# Substitutions in a minibinder against an Lrp/AsnC family regulator

The target was an Lrp/AsnC family transcriptional regulator from Sphingomonadales, the regulator for asnA, asnC and gidA.

Target sequence: MTAEAYQFDALDRQIVALLKQDGRITNQEIGVQVGATRAMVGARVQRMTECGALRIVAAADFSAYDYNLLIALGIKVTGRSAHDVAAELARLPEMFAVHTVTGAHQIEALVAVHEFGELAKTVMPALLKIEGLGEIDVAIATDIMTYNFDVGISR

Starting minibinder: MTRRIPSEEIIEKVRERFAAGELVVAFMMPGRDGEMVMFAVDPDSRLYVVEDDELREISPDEFSALVHGWRLLSVRVDDEGWPHLRLRPA

In silico complex, binder last:
């Protein structure tokens, strides 16, 4: 059984709202706006960070400009050198890492995209153009659901 | 005809189930008619498609019939809670 979820009070919610609005805002500036000392704000931020609650907020702030999704690919190669296929994979701009490995797959790759639709629309079609790809294990390493639906679907 | 483009209502239902821990991922794939089709996976490794603003459990073969360019071999959720989709080019 994991620890109980962090319980946000009114001060915590005000701090989070300001951080979402301006990720560079200081504890002093937050304190002025919410009527709390820098030390109180700092203690709240640290507590939220230690329980994981603030990292969730920080990840949401990054979604406007940075990658929101990390995908691990395990790729089987047939009929070609794993090294040659890995070199082709590494040319894709979404690939953060491409390694030849031993085991059930011959290649392991890490893919970063801003949202899952980018994986389906861009990365997956690009993979189809590479000869020699067999089975691909698509493992999703991060929790994308809370944020990406608001951004990517309602257009 | 079956509607696969999600409405705001089904998106909110999916978000609610995700927040409740009932889904581990939702994603879109290009369908055979050029439309994007929404799928989801639950913690018990069940696969769903969004049709008519409802989630309907489907098999890997049914996924493969709906999606352009890919055949799905299996879905599983590992011990760390990560969903795995085993695919191959169709």
């Amino acid at each position: 059984m994991t620890a109980e979820a962090y319980q946000f009070d009114a001060l915590d919610r005000q701090i989070v709202a300001l951080l979402k609005q301006d990720g560079r805002i200081t504890n002093q500036e937050i304190g002025v706006q919410v009527g709390a000392t820098r030390a109180m704000v700092g203690a709240r931020v640290q507590r939220m960070t230690e329980c994981g609650a603030l990292r969730i907020v920080a990840a949401a702030d990054f979604s406007a400009y940075d990658y929101n999704l990390l995908i691990a690919l395990g790729i089987k190669v047939t009929g070609r050198s794993a090294h040659d296929v890995a070199a082709e994979l590494a040319r894709l701009p979404e690939m953060f890492a491409v390694h030849t490995v031993t085991g059930a797959h011959q290649i392991e790759a890490l893919v970063a995209v801003h949202e899952f639709g980018e994986l389906a629309k861009t990365v997956m079609p690009a993979l189809l153009k590479i000869e020699g790809l067999g089975e691909i294990d698509v493992a999703i390493a991060t929790d994308i659901m809370t944020y990406n639906f608001d951004v990517g679907i309602s257009r | 005809m079956t509607r696969r483009i999600p409405s705001e209502e089904i998106i909110e239902k999916v978000r609610e189930r995700f927040a409740a821990g009932e889904l581990v991922v939702a994603f879109m794939m290009p369908g055979r008619d050029g439309e994007m089709v929404m799928f989801a996976v639950d913690p018990d490794s069940r696969l769903y498609v969004v049709e008519d603003d409802e989630l309907r459990e489907i098999s890997p073969d049914e996924f493969s019939a709906l999606v352009h360019g890919w055949r799905l071999l299996s879905v599983r959720v590992d011990d760390e809670g990560w969903p795995h989709l085993r695919l191959r080019p169709a």

All structures here were computed rather than measured, so every effect on binding is a prediction.

## 1. p.Met36Pro

The first mutant carried p.Met36Pro, which was predicted to enhance binding. In the binder's second strand, Met36 had rested against target Lys121, whereas proline met neighbouring Ala120. Binder Phe27, Met28 and Pro30 also gained contacts with target Ile140, Phe116 and Met124, respectively, although binder Arg86 left target Asp137. The compact ring may have let the first strand settle closer to this nonpolar surface. The mutant became the incumbent, the design to beat.

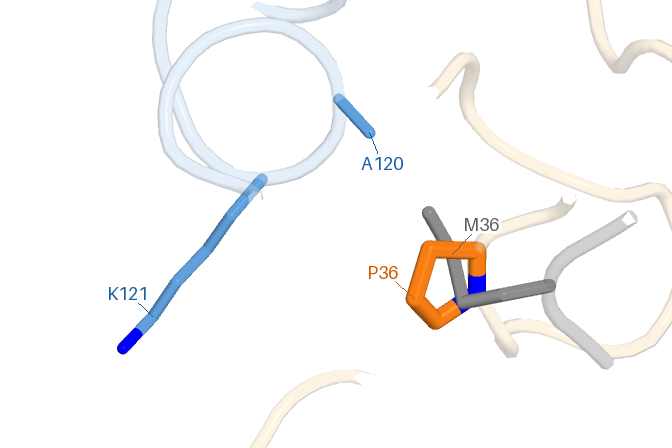
The p.Met36Pro site, with the old side chain in gray, the new one in orange, and target Ala120 and Lys121 in blue. These views use one predicted model apiece and draw its polar contacts as dashes; some don't hold up in repeat predictions, and the text doesn't count them.

## 2. p.Phe18Tyr

With p.Phe18Tyr, predicted affinity was roughly maintained. Phe18, in the binder's first helix, had only grazed target Thr142. Tyrosine, which adds a hydroxyl, lay against that residue and hydrogen-bonded to its backbone. A new hydrogen bond may do little more than replace one with water, which could explain the tie. The incumbent stayed.

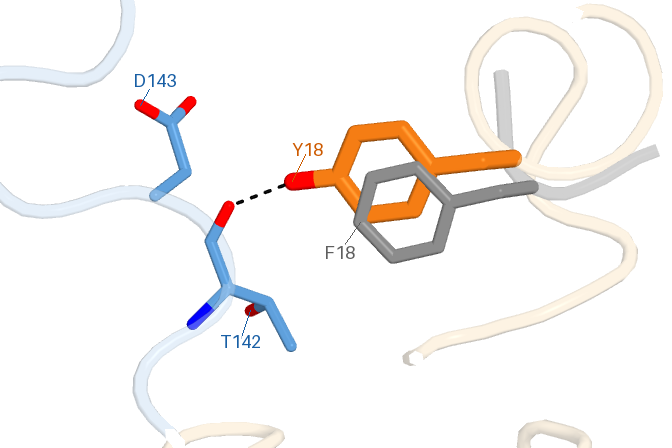
Substitution p.Phe18Tyr beside target Thr142 and Asp143.

## 3. p.Pro30Val

Modelled binding deteriorated sharply after p.Pro30Val. Pro30, in the binder's first strand, had sat against Ala120 and Met124 on a helical part of the target, and the mutant could not be placed with confidence. Valine is also small and nonpolar, so proline's ring shape or its restraint on the backbone probably mattered. Proline was kept.

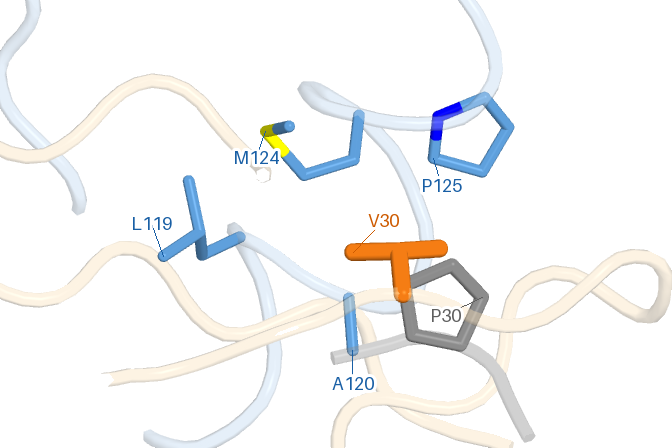
Substitution p.Pro30Val laid onto the incumbent's pose, near target Leu119, Ala120, Met124 and Pro125.

## 4. p.Leu85Arg

When p.Leu85Arg was applied, the hold on the target was expected to weaken greatly. Leu85, in the binder's sixth strand, had paired backbone to backbone with target Val138. With arginine, no reliable arrangement of the complex emerged. Even a residue that bonds through its backbone must fit its side chain somewhere, and a charge may have been unwelcome in these nonpolar surroundings. The substitution was dropped.

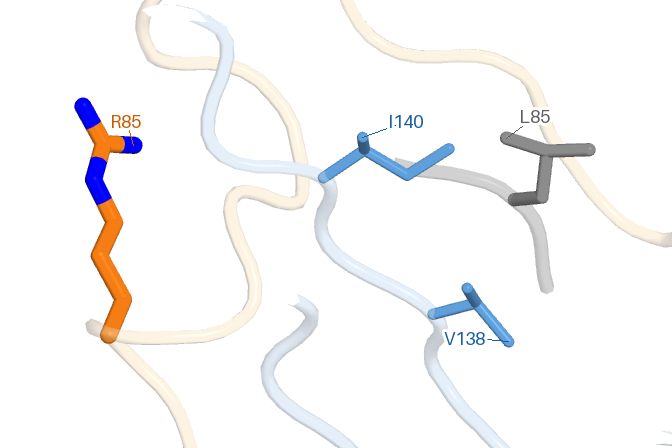
Substitution p.Leu85Arg superimposed on the incumbent's pose, with target Val138 and Ile140.

## 5. p.Arg15Lys and p.Leu85His

The next mutant combined p.Arg15Lys with p.Leu85His, and the prediction was reduced binding. In the binder's first helix, Arg15 had lacked a steady partner, while lysine touched target Phe62 and Ser63 and hydrogen-bonded to the Phe62 backbone. Binder His85 retained the backbone pairing with target Val138. A preference for a nonpolar residue at position 85 would fit both this mutant and the last, but neither substitution was tested alone. Neither was retained.

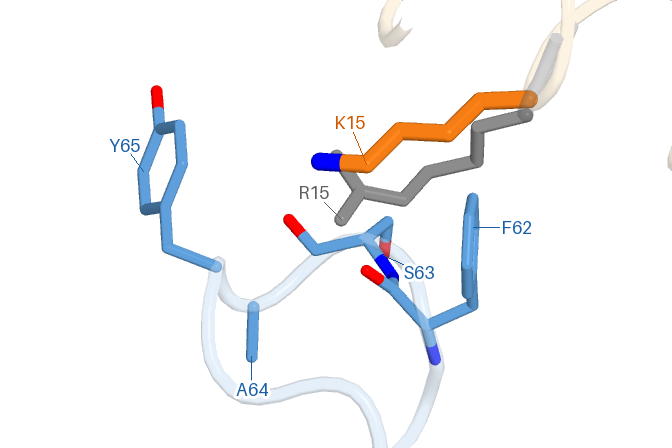
Substitution p.Arg15Lys near target Phe62, Ser63, Ala64 and Tyr65, with the old binder laid onto the new pose.

## 6. p.Phe18Met and p.Met28Gln

Pairing p.Phe18Met with p.Met28Gln improved the computed affinity. Binder position 18 lost its faint contact with target Thr142, while Gln28, in the binder's first strand, leaned on target Phe116 as methionine had. The binder also shifted on the target. These contacts did not explain the gain, and neither substitution could be credited separately. Both joined Pro36 in the new incumbent.

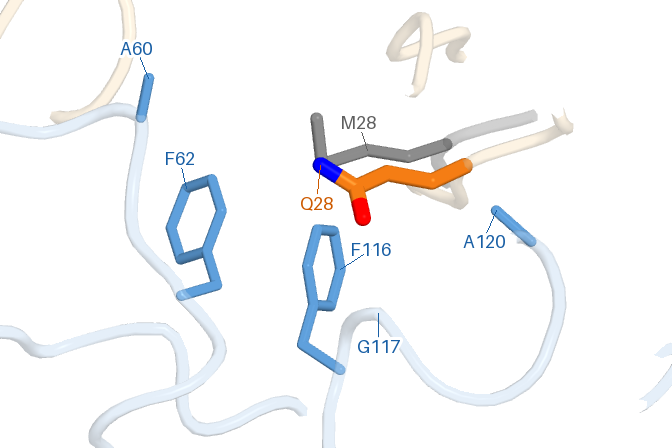
Substitution p.Met28Gln near target Phe62, Phe116 and Ala120, with the old binder laid onto the new pose.

## 7. p.Phe27Lys

Predicted binding fell steeply after p.Phe27Lys. Phe27, in the binder's first strand, had lain against target Ile140, but lysine reached target Leu69 and Phe116 instead. Its neighbours rearranged too: binder Met29 and Pro30 left target Met124 and picked up target Phe116 and Lys121, respectively. Trading an aromatic ring for a flexible, charged chain probably disrupted a hydrophobic cluster that the new contacts could not replace. The incumbent stood.

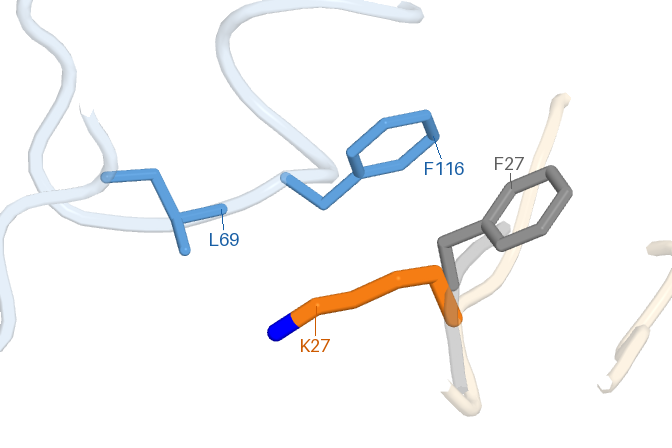
Substitution p.Phe27Lys beside target Leu69 and Phe116, with the old binder superimposed on the new pose.

## 8. p.Pro30Phe

With p.Pro30Phe in place, the interaction was expected to be far weaker. The binder's proline had fitted against target Ala120 and Met124, whereas the mutant had no dependable binding position. Since both valine and a large aromatic residue fared badly here, proline's geometry seemed more important than hydrophobicity alone. Pro30 remained.

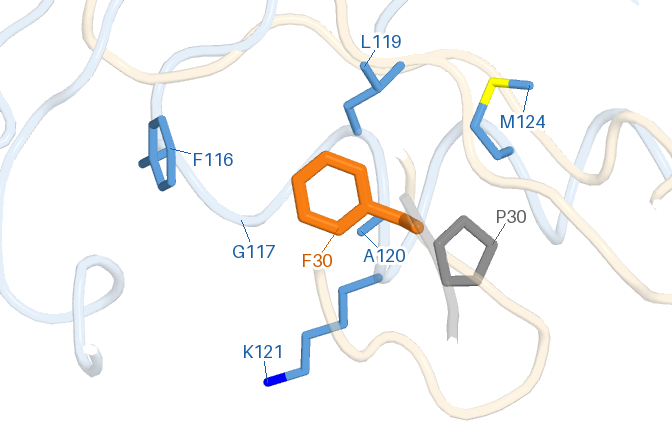
Substitution p.Pro30Phe laid onto the incumbent's pose, among target Phe116, Ala120, Lys121 and Met124.

## 9. p.Asp52Ala and p.Leu87Lys

For p.Asp52Ala together with p.Leu87Lys, the prediction was much reduced binding. Asp52, in a binder loop, had made no lasting contact, while Leu87, in the sixth strand, had paired with the backbone of target Ile136. The mutant complex was too uncertain to interpret. A charge on the pairing strand was the likelier cause, though the loop substitution could not be excluded. Both were discarded.

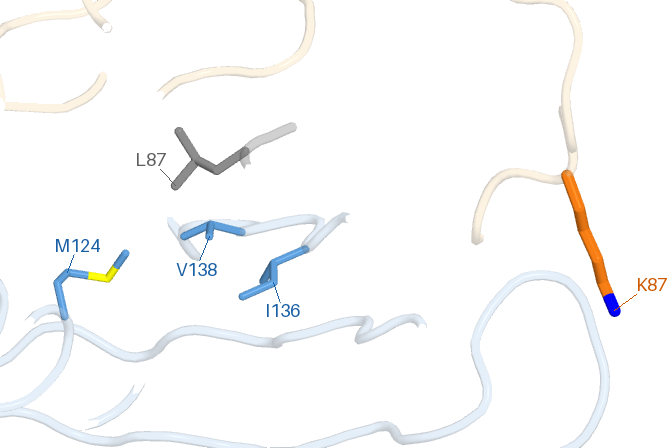
Substitution p.Leu87Lys placed on the incumbent's pose, with target Met124, Ile136 and Val138.

## 10. p.His84Ala

With p.His84Ala, modelled affinity worsened greatly. His84, in the binder's sixth strand, had hydrogen-bonded to target Asp137 and lain across both it and Ala139. Alanine merely brushed target Val138. Binder Arg86 moved its salt bridge from target Glu135 to Asp137, and binder Leu87 gained contact with target Val138, but these changes apparently could not make up for the missing imidazole ring. Histidine stayed.

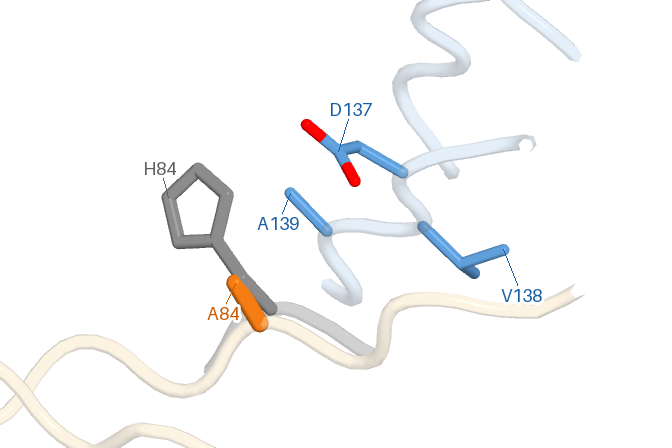
Substitution p.His84Ala opposite target Asp137, Val138 and Ala139.

## 11. p.His84Tyr

Computed binding deteriorated severely after p.His84Tyr. Tyrosine preserved the contact with target Ala139 but lost the hydrogen bond to Asp137, and binder Arg86 again switched from target Glu135 to Asp137. Taken with the alanine mutant, this suggested that bulk was not enough: the site favored a hydrogen-bonding group at histidine's particular reach. The incumbent was unchanged.

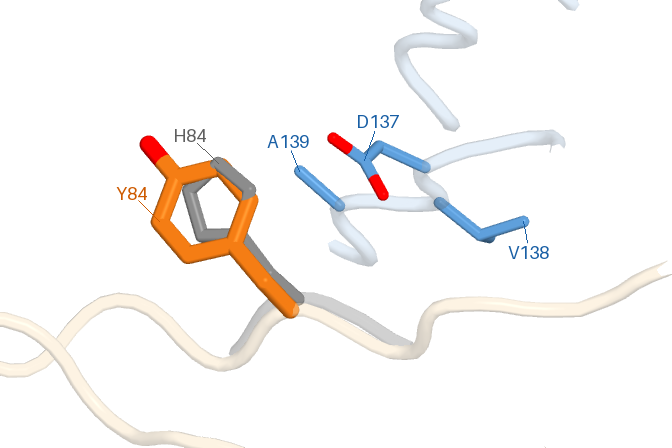
Substitution p.His84Tyr facing target Asp137, Val138 and Ala139.

## 12. p.Arg15Gln

When p.Arg15Gln was applied, binding was expected to persist at about the same strength. Unlike arginine, glutamine at this helix position settled against target Phe62, which binder Val14 and Ala26 now also touched. The added contacts brought no clear benefit, a reminder that a broader interface need not be a better one. The substitution was not carried forward.

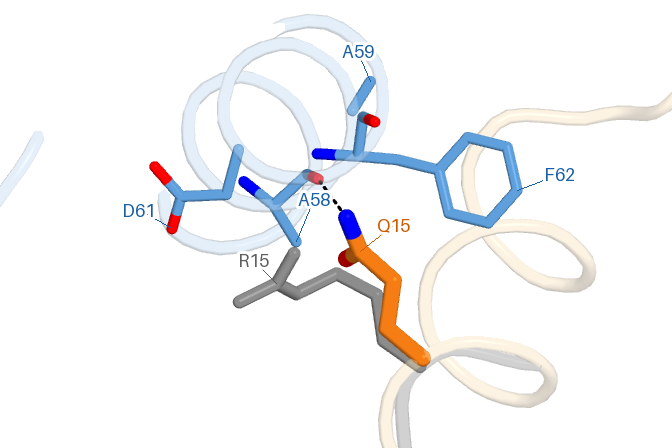
Substitution p.Arg15Gln near target Ala58, Ala59, Asp61 and Phe62, with the old binder laid onto the new pose.

## 13. p.Ile5Phe and p.Pro36Trp

A mutant bearing p.Ile5Phe and p.Pro36Trp was predicted to bind far less well. Binder position 5, in a loop, had no steady target contact before or after. Binder Pro36 had by now only skimmed target Ala120, while tryptophan pressed on both Ala120 and Lys121. However, binder Phe27, Gln28 and Pro30 lost target Ile140, Phe116 and Met124, respectively, reversing the first mutant's gains. The bulky indole may have propped the surfaces apart, although its effect was not isolated. Neither substitution was kept.

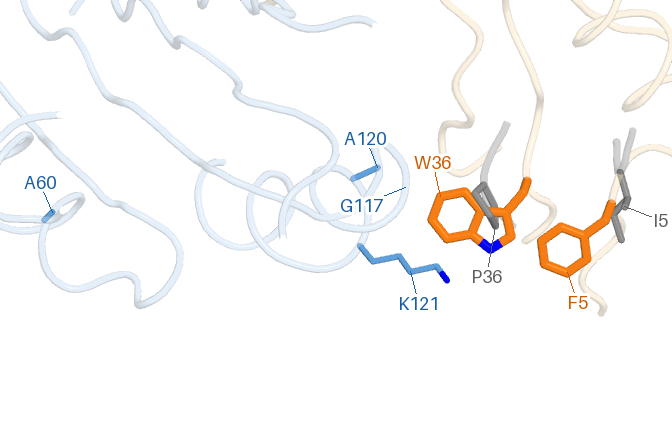
Substitutions p.Pro36Trp and p.Ile5Phe, with target Ala60, Gly117, Ala120 and Lys121.

## 14. p.Pro83Ala

Introducing p.Pro83Ala improved predicted affinity. In the binder's sixth strand, alanine gave up proline's packing against target Ile140 and Thr142 but kept the backbone pairing with Ile140. Binder Gly81 now paired with the backbone of target Thr142, binder Val24 touched that same threonine, and binder Trp82 reached target Leu70. Proline often distorts a strand, so removing it plausibly let the pairing extend. This mutant became the incumbent.

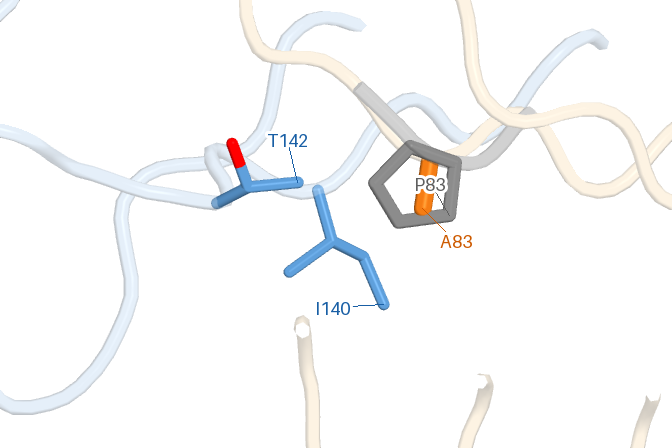
Substitution p.Pro83Ala alongside target Ile140 and Thr142.

## 15. p.Ala26Val

Modelled binding remained comparable after p.Ala26Val. This first-strand binder position still touched target Phe116, and its backbone gained a hydrogen bond to target Tyr67. The binder shifted, bringing its Ile5 to target Ala59 and its Ile11 and Val14 to target Phe62, while its Val24 and Gly81 released target Thr142. Gains and losses appeared to cancel, and the incumbent stayed.

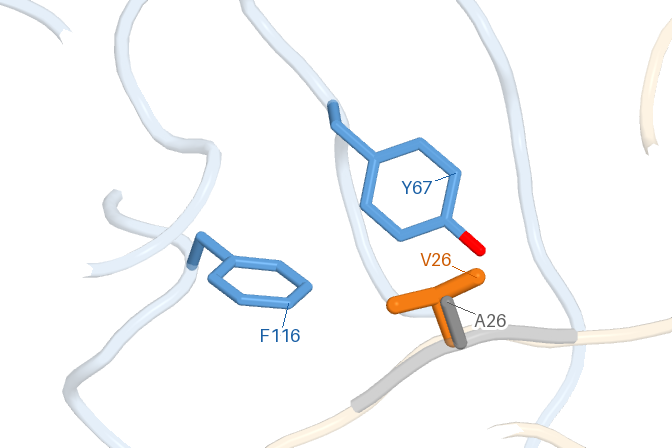
Substitution p.Ala26Val beside target Tyr67 and Phe116, with the old binder laid onto the new pose.

## 16. p.Ala26Ser and p.Leu87Glu

Once p.Ala26Ser and p.Leu87Glu were applied, the interaction was expected to weaken drastically. Binder Ala26 had touched target Phe116, and binder Leu87 had nestled against target Ile136 and Val138. No trustworthy model of the mutant complex emerged. Charges of both signs at position 87 had now accompanied large setbacks, suggesting a need for a nonpolar residue, though each came with a second substitution. The pair was set aside.

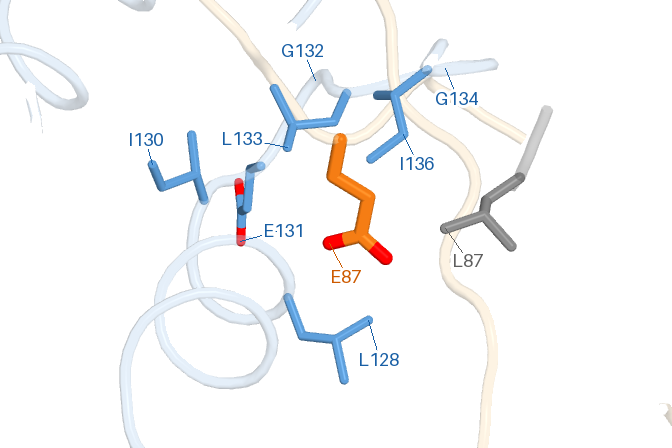
Substitution p.Leu87Glu laid onto the incumbent's pose, near target Leu128, Ile130, Leu133 and Ile136.

## 17. p.Met29Gly

The prediction for p.Met29Gly was greatly reduced binding. Met29, in the binder's first strand, had rested on target Met124, whereas glycine made only glancing contact there and at target Ala120. Binder Ala26 and Met38 also lost target Phe116, although binder Met18 and Pro89 reached target Thr142 and Leu128, respectively. Removing the side chain probably left a gap and loosened the strand. Methionine was retained.

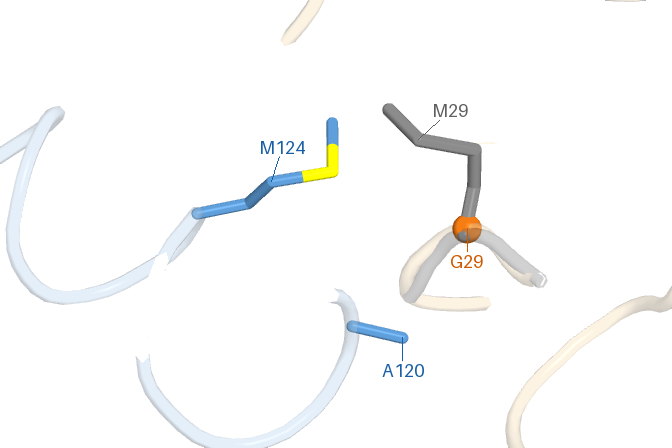
Substitution p.Met29Gly near target Ala120 and Met124, with the old binder superimposed on the new pose.

## 18. p.Leu87Phe

With p.Leu87Phe, computed affinity worsened by a wide margin. Phenylalanine kept the backbone pairing with target Ile136 and the contact with Val138, but lost leucine's packing against Ile136. The binder shifted, its His84 lost the hydrogen bond to target Asp137, and its Trp82 left target Ala72. Nonpolar character alone seemed insufficient, as the larger ring may have displaced the strand. Leucine stayed.

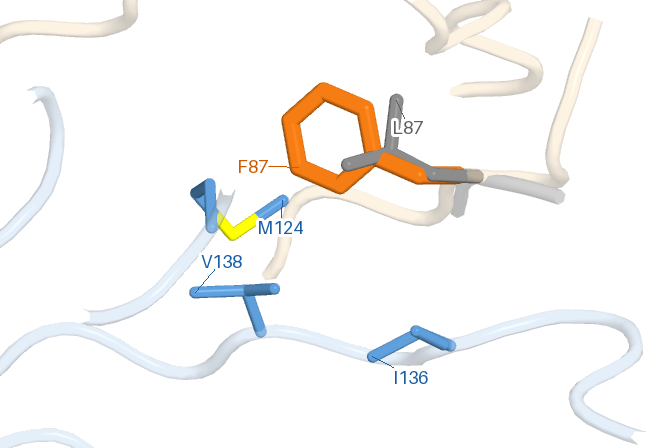
Substitution p.Leu87Phe with target Met124, Ile136 and Val138.

## The best design and what the target favored

The best design was mutant 14, which carried p.Phe18Met, p.Met28Gln, p.Met36Pro and p.Pro83Ala. Its interface was modelled with confidence, and it was predicted to bind far better than the starting minibinder.

Final sequence: MTRRIPSEEIIEKVRERMAAGELVVAFQMPGRDGEPVMFAVDPDSRLYVVEDDELREISPDEFSALVHGWRLLSVRVDDEGWAHLRLRPA

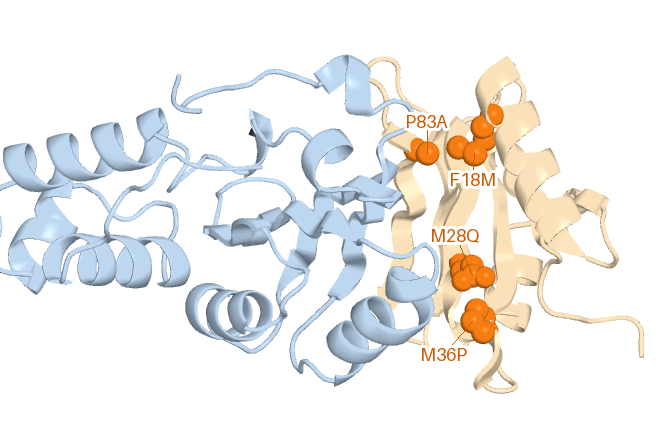
The whole final complex, with the target in pale blue, the binder in pale orange, and side chains that differ from the start as orange spheres.

The predictions favored a binder that paired with the target's strand, joining the backbones of binder Gly81, Ala83, Leu85 and Leu87 to target Thr142, Ile140, Val138 and Ile136. Along this binder stretch they preferred alanine to proline at 83, histidine at 84 to bond with target Asp137, and leucine at 85 and 87. Binder Trp82 packed broadly, binder Trp70 covered target Met124, Leu127, Leu128 and Ile136, and binder Arg86 formed a salt bridge with target Glu135, though these positions were never varied.

Beside the paired strand, the models favored hydrophobic packing by binder Phe27 on target Ile140, binder Met29 on target Met124, and binder Pro30 on target Ala120 and Met124, with a compact proline at binder position 36. Extra contacts from the binder's first helix brought no clear advantage. The predictions argued against charge at binder positions 27, 85 and probably 87, against replacing Pro30 or His84, against stripping the side chain from 29, and against added bulk at 87 and probably 36.